The surface this nanobody covers runs from one helix, through a short loop, into the next helix of a DUF2508 domain-containing protein from Sporosarcina. It mixes small hydrophobic side chains with polar and charged ones, including a histidine and several acids.

Target sequence: MIKEAVSRKSKLKRIFDDRLRSLMTATRDEWEQAKVIENHLDDYDQEVFIRRKITESKHFYLYKEAKARNLGRD

Starting nanobody: EVQLVESGGGLVQPGGSLRLSCVGSGRTFNELNVGWYRQAPGQEPEFLARISPDGRTKYADSVKGRFTISRDLAKSTVYLQMDYLKPEDTAVYYCNAFSKATMTVAWGQGTQVTVSS

Computed backbone of the complex, before any changes:
């Protein structure tokens, strides 16, 4: 019973960590895409600038969360 | 759908030159903004240069004066001329094309450039 409870907890942690890695990849890709779009414009575009800032903040928030969780310990 | 193919990469000595090509397929390629990026292992992608359909260019400070982007509409090709190459220019080089009408970006698969003595 205790060994089963520890095994289930380890599997849940792995599933959560895998989802976090997937979200980090997706948000990094969104941020890079927003930077590419911004670089293609000649003039300032507020919507493009705000999108880049939002995607940047999402990515670095998830990066800090992954670092705090010591991602990859399992 | 626009597809892009990079070519012209290879091994070159420091101080040497290479010209990369980005060939576009699809009828709208000549109306798209085309850019060049590079990525070394373990690093984030770096913007290098962009050329608009009307020929206006933009360069990253890190390559200004050494790299020149140009476009041949008849061949549906965008070039990146790279001069005075340094070991830190070693990376995979990617072109991309941006359509503002659809807010989409198409990428090539990349070409390796290695600058080594």
């Amino acid at each position: 019973m205790i060994k089963e409870a520890v095994s289930r907890k380890s599997k849940l942690k792995r599933i959560f960590d895998d989802r976090l890695r997937s979200l980090m990849t997706a948000t990094r890709d969104e941020w890079e895409q927003a930077k590419v779009i911004e670089n293609h414009l000649d003039d300032y575009d507020q919507e493009v600038f705000i999108r880049r800032k939002i995607t940047e903040s999402k990515h670095f928030y998830l990066y800090k969360e992954a670092k705090a969780r010591n991602l990859g310990r399992d | 759908e626009v597809q892009l193919v990079e070519s012209g990469g290879g091994l070159v000595q420091p101080g040497g030159s290479l010209r990369l090509s980005c060939v576009g397929s699809g009828r709208t390629f000549n109306e798209l903004n085309v850019g060049w990026y590079r990525q070394a292992p373990g690093q984030e992608p770096e913007f290098l240069a962009r050329i608009s359909p009307d020929g206006r260019t933009k360069y990253a400070d890190s390559v200004k004066g050494r790299f020149t982007i140009s476009r041949d509409l008849a061949k549906s090709t965008v070039y990146l001329q790279m001069d005075y190459l340094k070991p830190e220019d070693t990376a995979v080089y990617y072109c991309n094309a941006f359509s503002k009408a659809t807010m989409t970006v198409a990428w090539g698969q990349g070409t390796q450039v290695t600058v080594s003595s």

All structures and binding effects here are predicted by models, and none is an experimental finding. Residues are numbered sequentially along each chain, without an antibody numbering scheme. Each candidate adds mutations to the reference, the best design so far. Mutated residues always belong to the binder, and the partners they touch belong to the target.

## Candidate 1

Arg56Met in CDR2 comes with Asn96Arg in CDR3. The starting design has no reliable pose, so neither original residue has known partners. Bottom line on the pair: poorer predicted binding. The candidate cannot be placed reliably either, leaving no contacts to explain the decline.

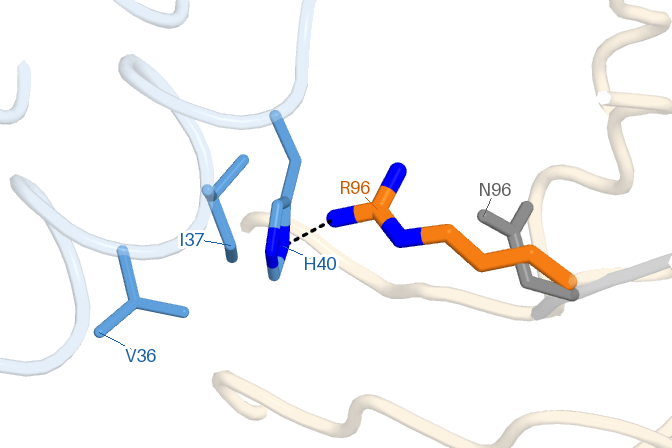
Asn96Arg near target Val36, Ile37 and His40, with the old binder laid onto the new pose, the old side chain gray, the new one orange and target residues blue. The close-ups each come from a single predicted structure, whose polar contacts are dashed; some don't hold up in repeat predictions, and the text doesn't count them.

## Candidate 2

Asn96Arg now accompanies Gly35Lys in CDR1, again with no known contacts to begin from. Against the reference, predicted binding is weaker. Both mutations add long, positively charged side chains, but the pose remains uncertain and the cause unknown.

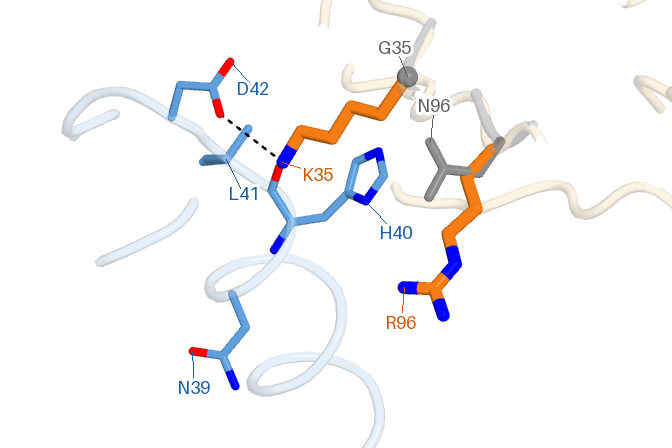
Gly35Lys and Asn96Arg near target Asn39, His40, Leu41 and Asp42, with the old binder laid onto the new pose.

## Candidate 3

Asn33Ser and Val34Ile in CDR1 join Lys58Arg in CDR2, all at positions without established partners. The variant shows improved predicted binding and becomes the reference, carrying all three forward.

A defined pose emerges. Ser33 rests against His40 and hydrogen bonds to it through both side chain and backbone, while Ile34 grazes it. Arg58 hydrogen bonds to the backbone of Asn39 and Leu41. These polar anchors plausibly settle the binder where the helix ends, though no mutation can be credited alone.

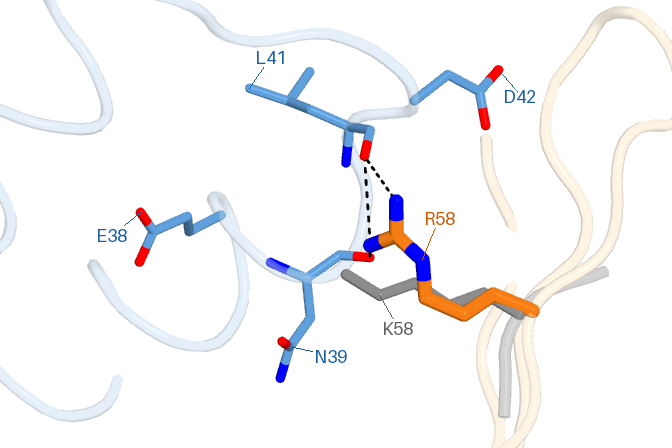
Lys58Arg beside target Glu38, Asn39, Leu41 and Asp42.

## Candidate 4

Ser52His, Asp54Asn and Arg58Gly alter CDR2. Ser52 hydrogen bonds to Asp42, Asp54 lies close to that same acid, and Arg58 holds the target backbone. Versus the reference, this candidate is predicted to bind far worse. The pose becomes unreliable. Glycine cannot replace arginine's reach, a loss that may outweigh any relief of repulsion at position 54.

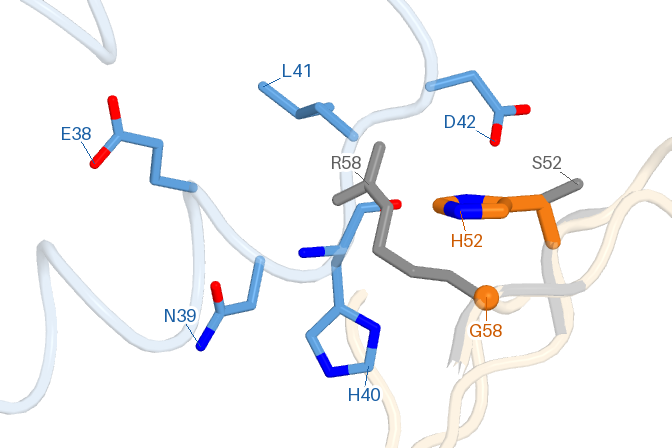
Arg58Gly and Ser52His near target Glu38 through Asp42, with the variant laid onto the earlier pose.

## Candidate 5

Ser33Asn and Ile34Val restore the original CDR1, alongside Ser52Leu. The outgoing serines hydrogen bond to His40 and Asp42 respectively, and Ile34 brushes His40. After these mutations, predicted affinity is much lower. No dependable pose remains. Leucine cannot hydrogen bond to an acid through its side chain, and asparagine may fit less well beside His40.

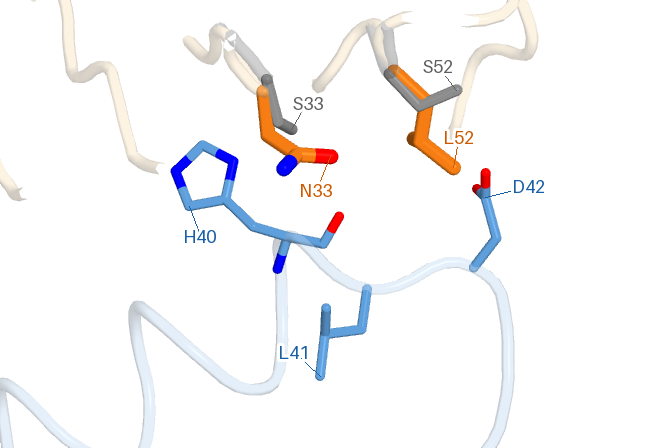
Ser33Asn and Ser52Leu near target His40, Leu41 and Asp42, with the variant laid onto the earlier pose.

## Candidate 6

Ser33Gly, Gly35Asn and Phe98Ile all change neighbors of His40. Ser33 bonds to it, Gly35 skims it, and Phe98 lies against it as well as Ile37 and Leu41. The bottom line is much poorer predicted binding, with an uncertain pose. Removing the serine hydroxyl while reshaping the nearby side chains probably disturbs the fit around the histidine.

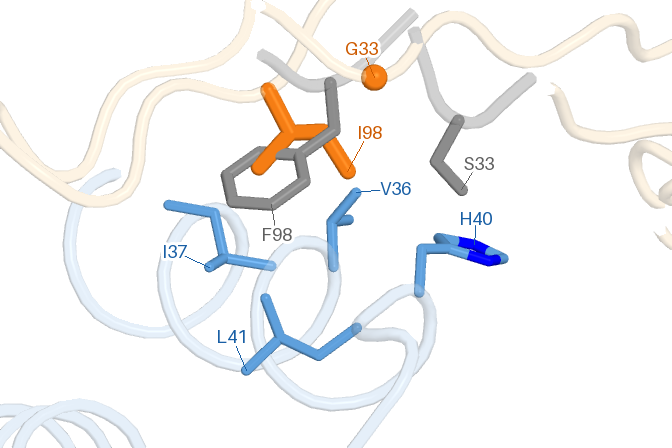
Phe98Ile and Ser33Gly with target Val36, Ile37, His40 and Leu41.

## Candidate 7

Ile34Asn and Met103Val replace residues with marginal contacts, Ile34 to His40 and Met103 to Ile37 and Val48. Compared with the reference, predicted binding is weaker. Asn34 still grazes His40, but Val103 reaches only Ile37. The shorter side chain may leave this hydrophobic patch less covered, although the polar residue at 34 could also matter.

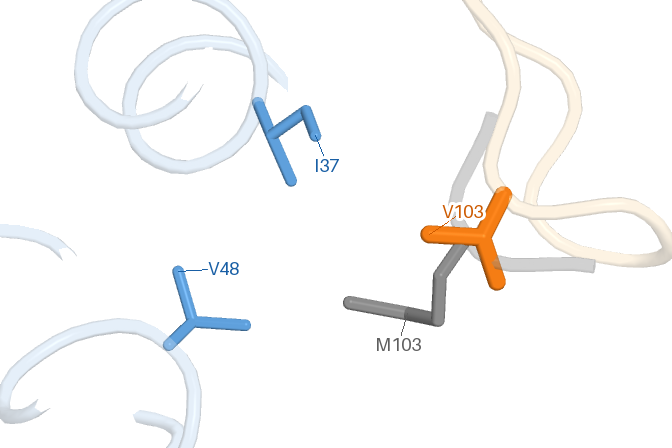
Met103Val beside target Ile37 and Val48.

## Candidate 8

Arg50Pro, Ser52Thr and Asp54Glu change the CDR2 residues facing Asp42. Arg50 forms a salt bridge with it, leans on His40 and hydrogen bonds to the backbone from Asn39 to Leu41. Ser52 bonds to Asp42, and Asp54 puts a like charge nearby. The variant shows essentially unchanged predicted binding, and the reference stays.

Pro50 and Thr52 make only glancing contacts, Glu54 has no lasting partner, and binder Arg56 stops resting on Asp42. However, Arg58 picks up a salt bridge to Asp42. That substitute, with the reduced repulsion, may explain why a residue as well connected as Arg50 can be spared.

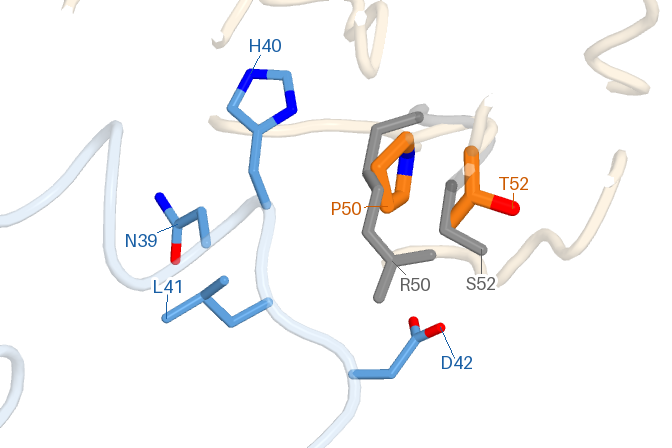
Arg50Pro and Ser52Thr with target Asn39, His40, Leu41 and Asp42.

## Candidate 9

Ser33Asp and Asn96Ser each replace a hydrogen-bond partner of His40. Versus the reference, the pair is predicted to bind far worse, and the pose is no longer trustworthy. Both new residues are polar, which suggests that the histidine also needs partners of suitable length and orientation.

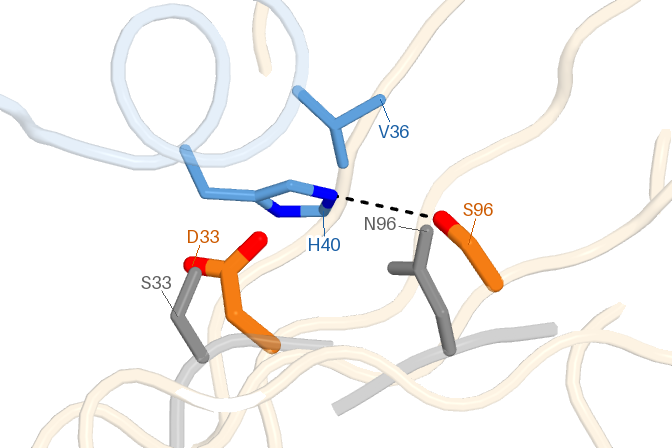
Ser33Asp and Asn96Ser with target Val36 and His40.

## Candidate 10

Arg50Val, Phe98Pro and Met103Trp span CDR2 and CDR3. Arg50 binds the stretch from Asn39 to Asp42, Phe98 covers Ile37, His40 and Leu41, and Met103 lightly touches Ile37 and Val48. After these mutations, predicted affinity is higher, and all three enter the reference.

Val50 sits against His40, and Pro98 against Ile37 and His40. Trp103 spreads across Ile37, Glu47, Val48 and Arg51, its broad ring apparently bridging the helices. Arg58 again takes over the Asp42 salt bridge, while binder Lys100 gains one to Asp45 and nestles against Glu47. The benefit may come from this whole rearrangement.

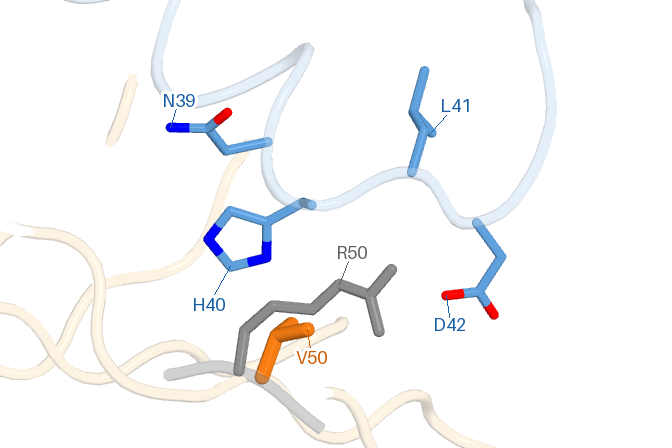
Arg50Val beside target Asn39, His40, Leu41 and Asp42.

## Candidate 11

Ser33Thr, Arg58Lys and Pro98Phe replace a hydrogen-bond partner of His40, the arginine holding Asp42 and the nearby backbone, and the proline against Ile37 and His40. The bottom line is a large drop in predicted binding, with no reliable pose. Lysine keeps the charge but lacks arginine's broad hydrogen-bonding group, and the added bulk at 33 and 98 may also interfere.

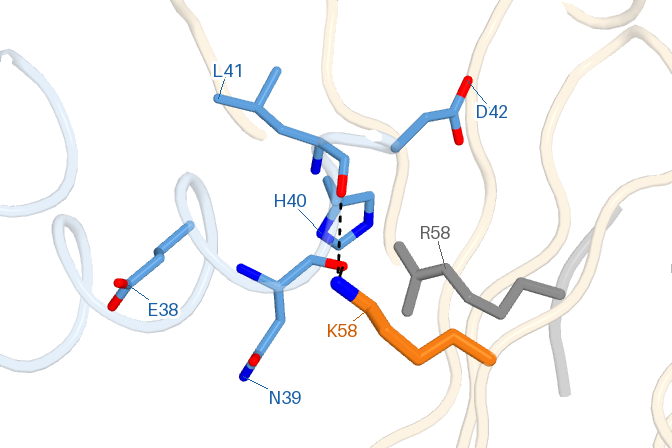
Arg58Lys near target Glu38 through Asp42.

## Candidate 12

Ser52Gln is paired with Lys100Arg. Ser52 now has no persistent partner, while Lys100 forms salt bridges with Asp45 and Glu47 and lies along Glu47 and Val48. Against the reference, predicted binding is stronger, and both mutations are kept.

Gln52 hydrogen bonds to the His40 backbone and rests on Asp42, where binder Arg56 gives up its packing. Arg100 preserves the salt bridges and the Val48 contact. Glutamine's extra reach is a plausible source of the gain, though arginine may also suit the acids better.

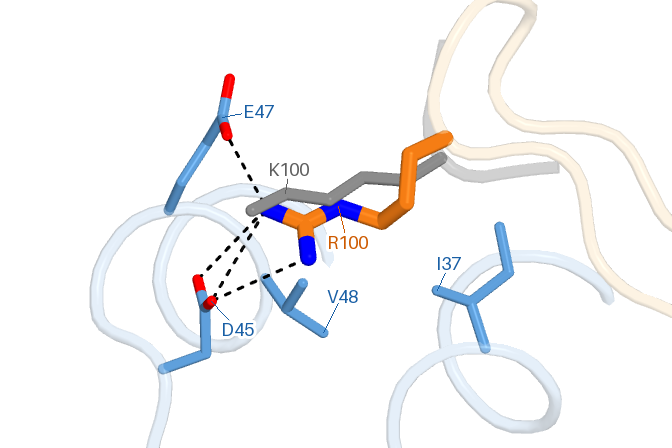
Lys100Arg with target Ile37, Asp45, Glu47 and Val48.

## Candidate 13

Arg58Tyr, Asn96His and Ser99Pro come together. Arg58 grips Asp42 and the neighboring backbone, Asn96 hydrogen bonds to His40, and Ser99 brushes Ile37. The variant shows greatly reduced predicted binding and cannot be placed with confidence. Tyrosine cannot form the salt bridge, and the other mutations may distort CDR3 near His40.

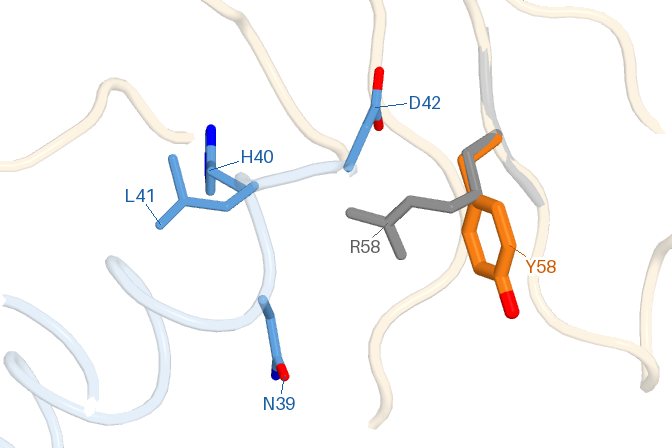
Arg58Tyr near target Asn39, His40, Leu41 and Asp42, with the variant laid onto the earlier pose.

## Candidate 14

Ser33Asn and Asn96Thr exchange residues that hydrogen bond to His40. Versus the reference, this candidate is predicted to bind much worse. Thr96 still bonds to the histidine, and Asn33 presses against it and bonds to its backbone, but binder Gln52 loses its own bond to that backbone. Asn33 may be displacing a more useful partner, although the contacts only partly explain so large a drop.

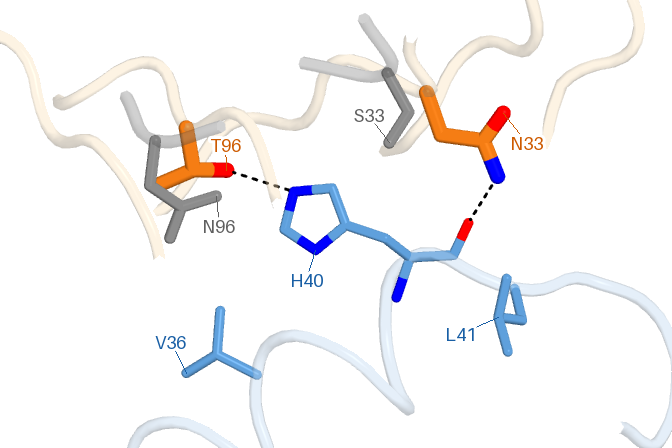
Ser33Asn and Asn96Thr with target Val36, His40 and Leu41.

## Candidate 15

Ser33Gly removes a hydroxyl near His40, and Thr104Ile replaces a residue lying against target Gln33. After both, predicted affinity is far lower. Gly33 only skims His40, and Ile104 only skims Gln33 and Ile37. Binder Asn96 also loses its hydrogen bond to His40. Arg58 gains one to that residue's backbone, apparently too little to compensate.

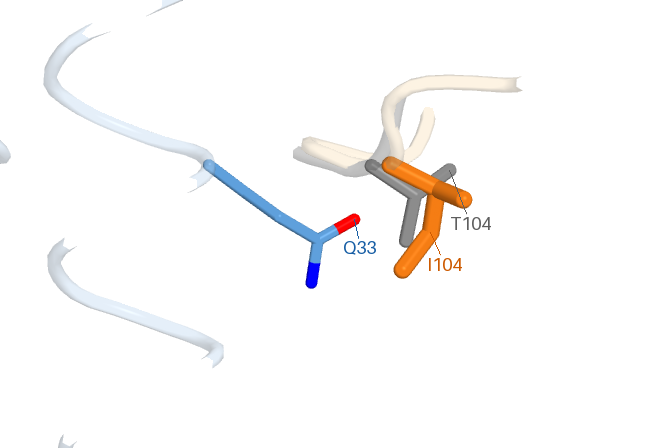
Thr104Ile beside target Gln33.

## Candidate 16

Val50Ala and Ala97Val alter residues that touch His40, the latter only lightly. Arg100Tyr replaces the partner of Asp45, Glu47 and Val48. Bottom line on the trio: poorer predicted binding.

Positions 50 and 97 keep their contacts, Tyr100 lies on Ile37 and Val48, and binder Phe47 meets Asn39. The salt bridges from position 100 disappear, however, as do Arg58's links to Leu41 and Asp42. Added packing seems not to repay the lost charge pairing.

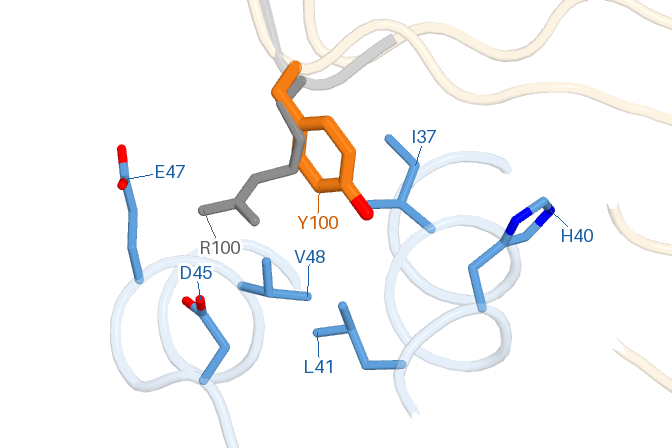
Arg100Tyr with target Ile37, His40, Leu41, Asp45, Glu47 and Val48.

## Candidate 17

Ser33Asn, Ile34Val and Trp103Met restore starting residues. Ser33 bonds to His40, Ile34 grazes it, and Trp103 covers Ile37, Glu47, Val48 and Arg51. Compared with the reference, predicted binding is much weaker. Val34 changes little, but Met103 keeps only Ile37 and Arg51. Asn33 again bonds to the His40 backbone as Gln52 lets go. Both the smaller footprint and this exchange probably contribute.

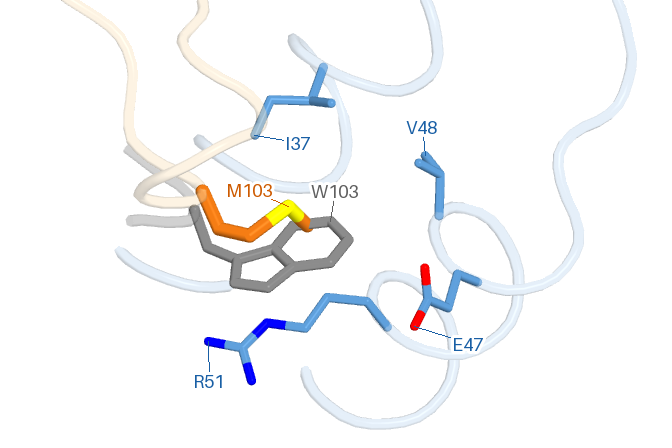
Trp103Met with target Ile37, Glu47, Val48 and Arg51.

## Candidate 18

Val50Ile and Asn96Pro change residues that respectively rest on and hydrogen bond to His40, while Arg100Gln removes the charge facing Asp45 and Glu47. The variant shows sharply reduced predicted binding.

Ile50 still contacts His40, but Pro96 merely brushes it. Gln100 touches Ile37 and Val48 and hydrogen bonds to Asp45, without salt bridges. Binder Ser33 and Tyr37 gain bonds to His40, whereas Gln52 loses its own and Arg58 releases Leu41 and Asp42. Neutral hydrogen bonds again appear, like packing, to be poor substitutes for the charge pairs.

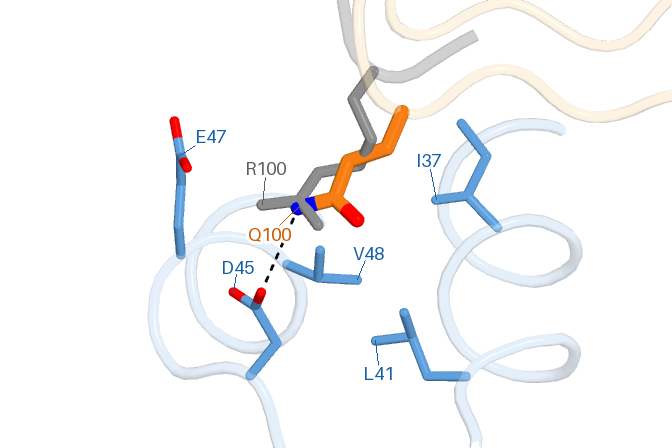
Arg100Gln with target Ile37, Leu41, Asp45, Glu47 and Val48.

## Candidate 19

Thr104His and Val105His alter the end of CDR3. Thr104 leans on target Gln33, and Val105 bonds to it through its backbone while lying against Gln33, Val36 and Ile37. Versus the reference, the pair is predicted to bind far worse.

His104 finds no stable partner. His105 touches Glu32, Gln33 and Val36, losing Ile37 and the backbone bond. Binder Tyr37, Phe47 and Pro98 gain contacts, but the Arg58 salt bridge and the Asn96 hydrogen bond vanish. The bulkier rings may shift the whole binder.

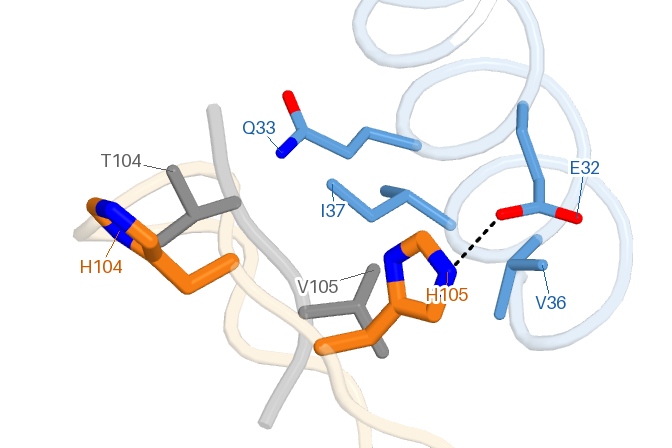
Val105His and Thr104His with target Glu32, Gln33, Val36 and Ile37.

## What the target favors

The best design is candidate 12, which has a confidently modelled interface and is predicted to bind far better than the start. It carries Asn33Ser, Val34Ile, Arg50Val, Ser52Gln, Lys58Arg, Phe98Pro, Lys100Arg and Met103Trp.

Final nanobody: EVQLVESGGGLVQPGGSLRLSCVGSGRTFNELSIGWYRQAPGQEPEFLAVIQPDGRTRYADSVKGRFTISRDLAKSTVYLQMDYLKPEDTAVYYCNAPSRATWTVAWGQGTQVTVSS

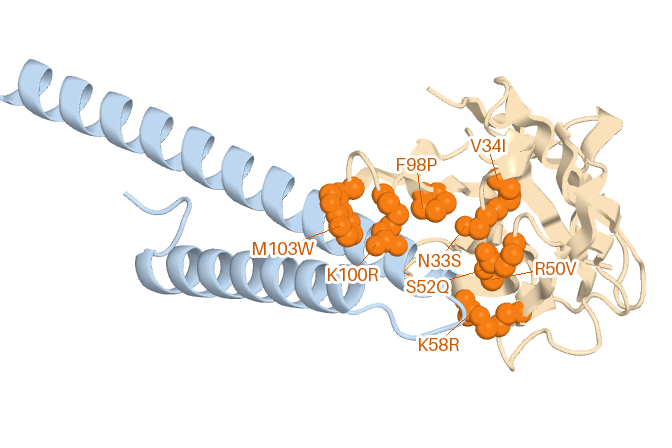
The whole final complex, with the target pale blue, the binder pale orange and side chains that differ from the start as orange spheres.

The predictions favor a close-fitting pocket for target His40. Binder Ser33 and Asn96 supply hydrogen bonds, Gln52 reaches its backbone, and compact Val50 and Pro98 lie against it.

The target's acids favor positive partners. Binder Arg56 and Arg58 pair with Asp42, Arg58 also holds the backbone of Asn39 and Leu41, and Arg100 pairs with Asp45 and Glu47.

On the helices, the predictions favor a large aromatic residue at binder position 103, spanning target Ile37 to Arg51, and small branched residues at 104 and 105 beside target Gln33. The binder's framework Tyr37 and Trp107 help cover target Val36.

The changes to avoid are replacing Ser33, Asn96 or Arg58, neutralizing position 100, shrinking Trp103 and enlarging 104 and 105. Each appears only in candidates with poorer predicted binding, though always alongside other mutations, so their individual costs remain inferences.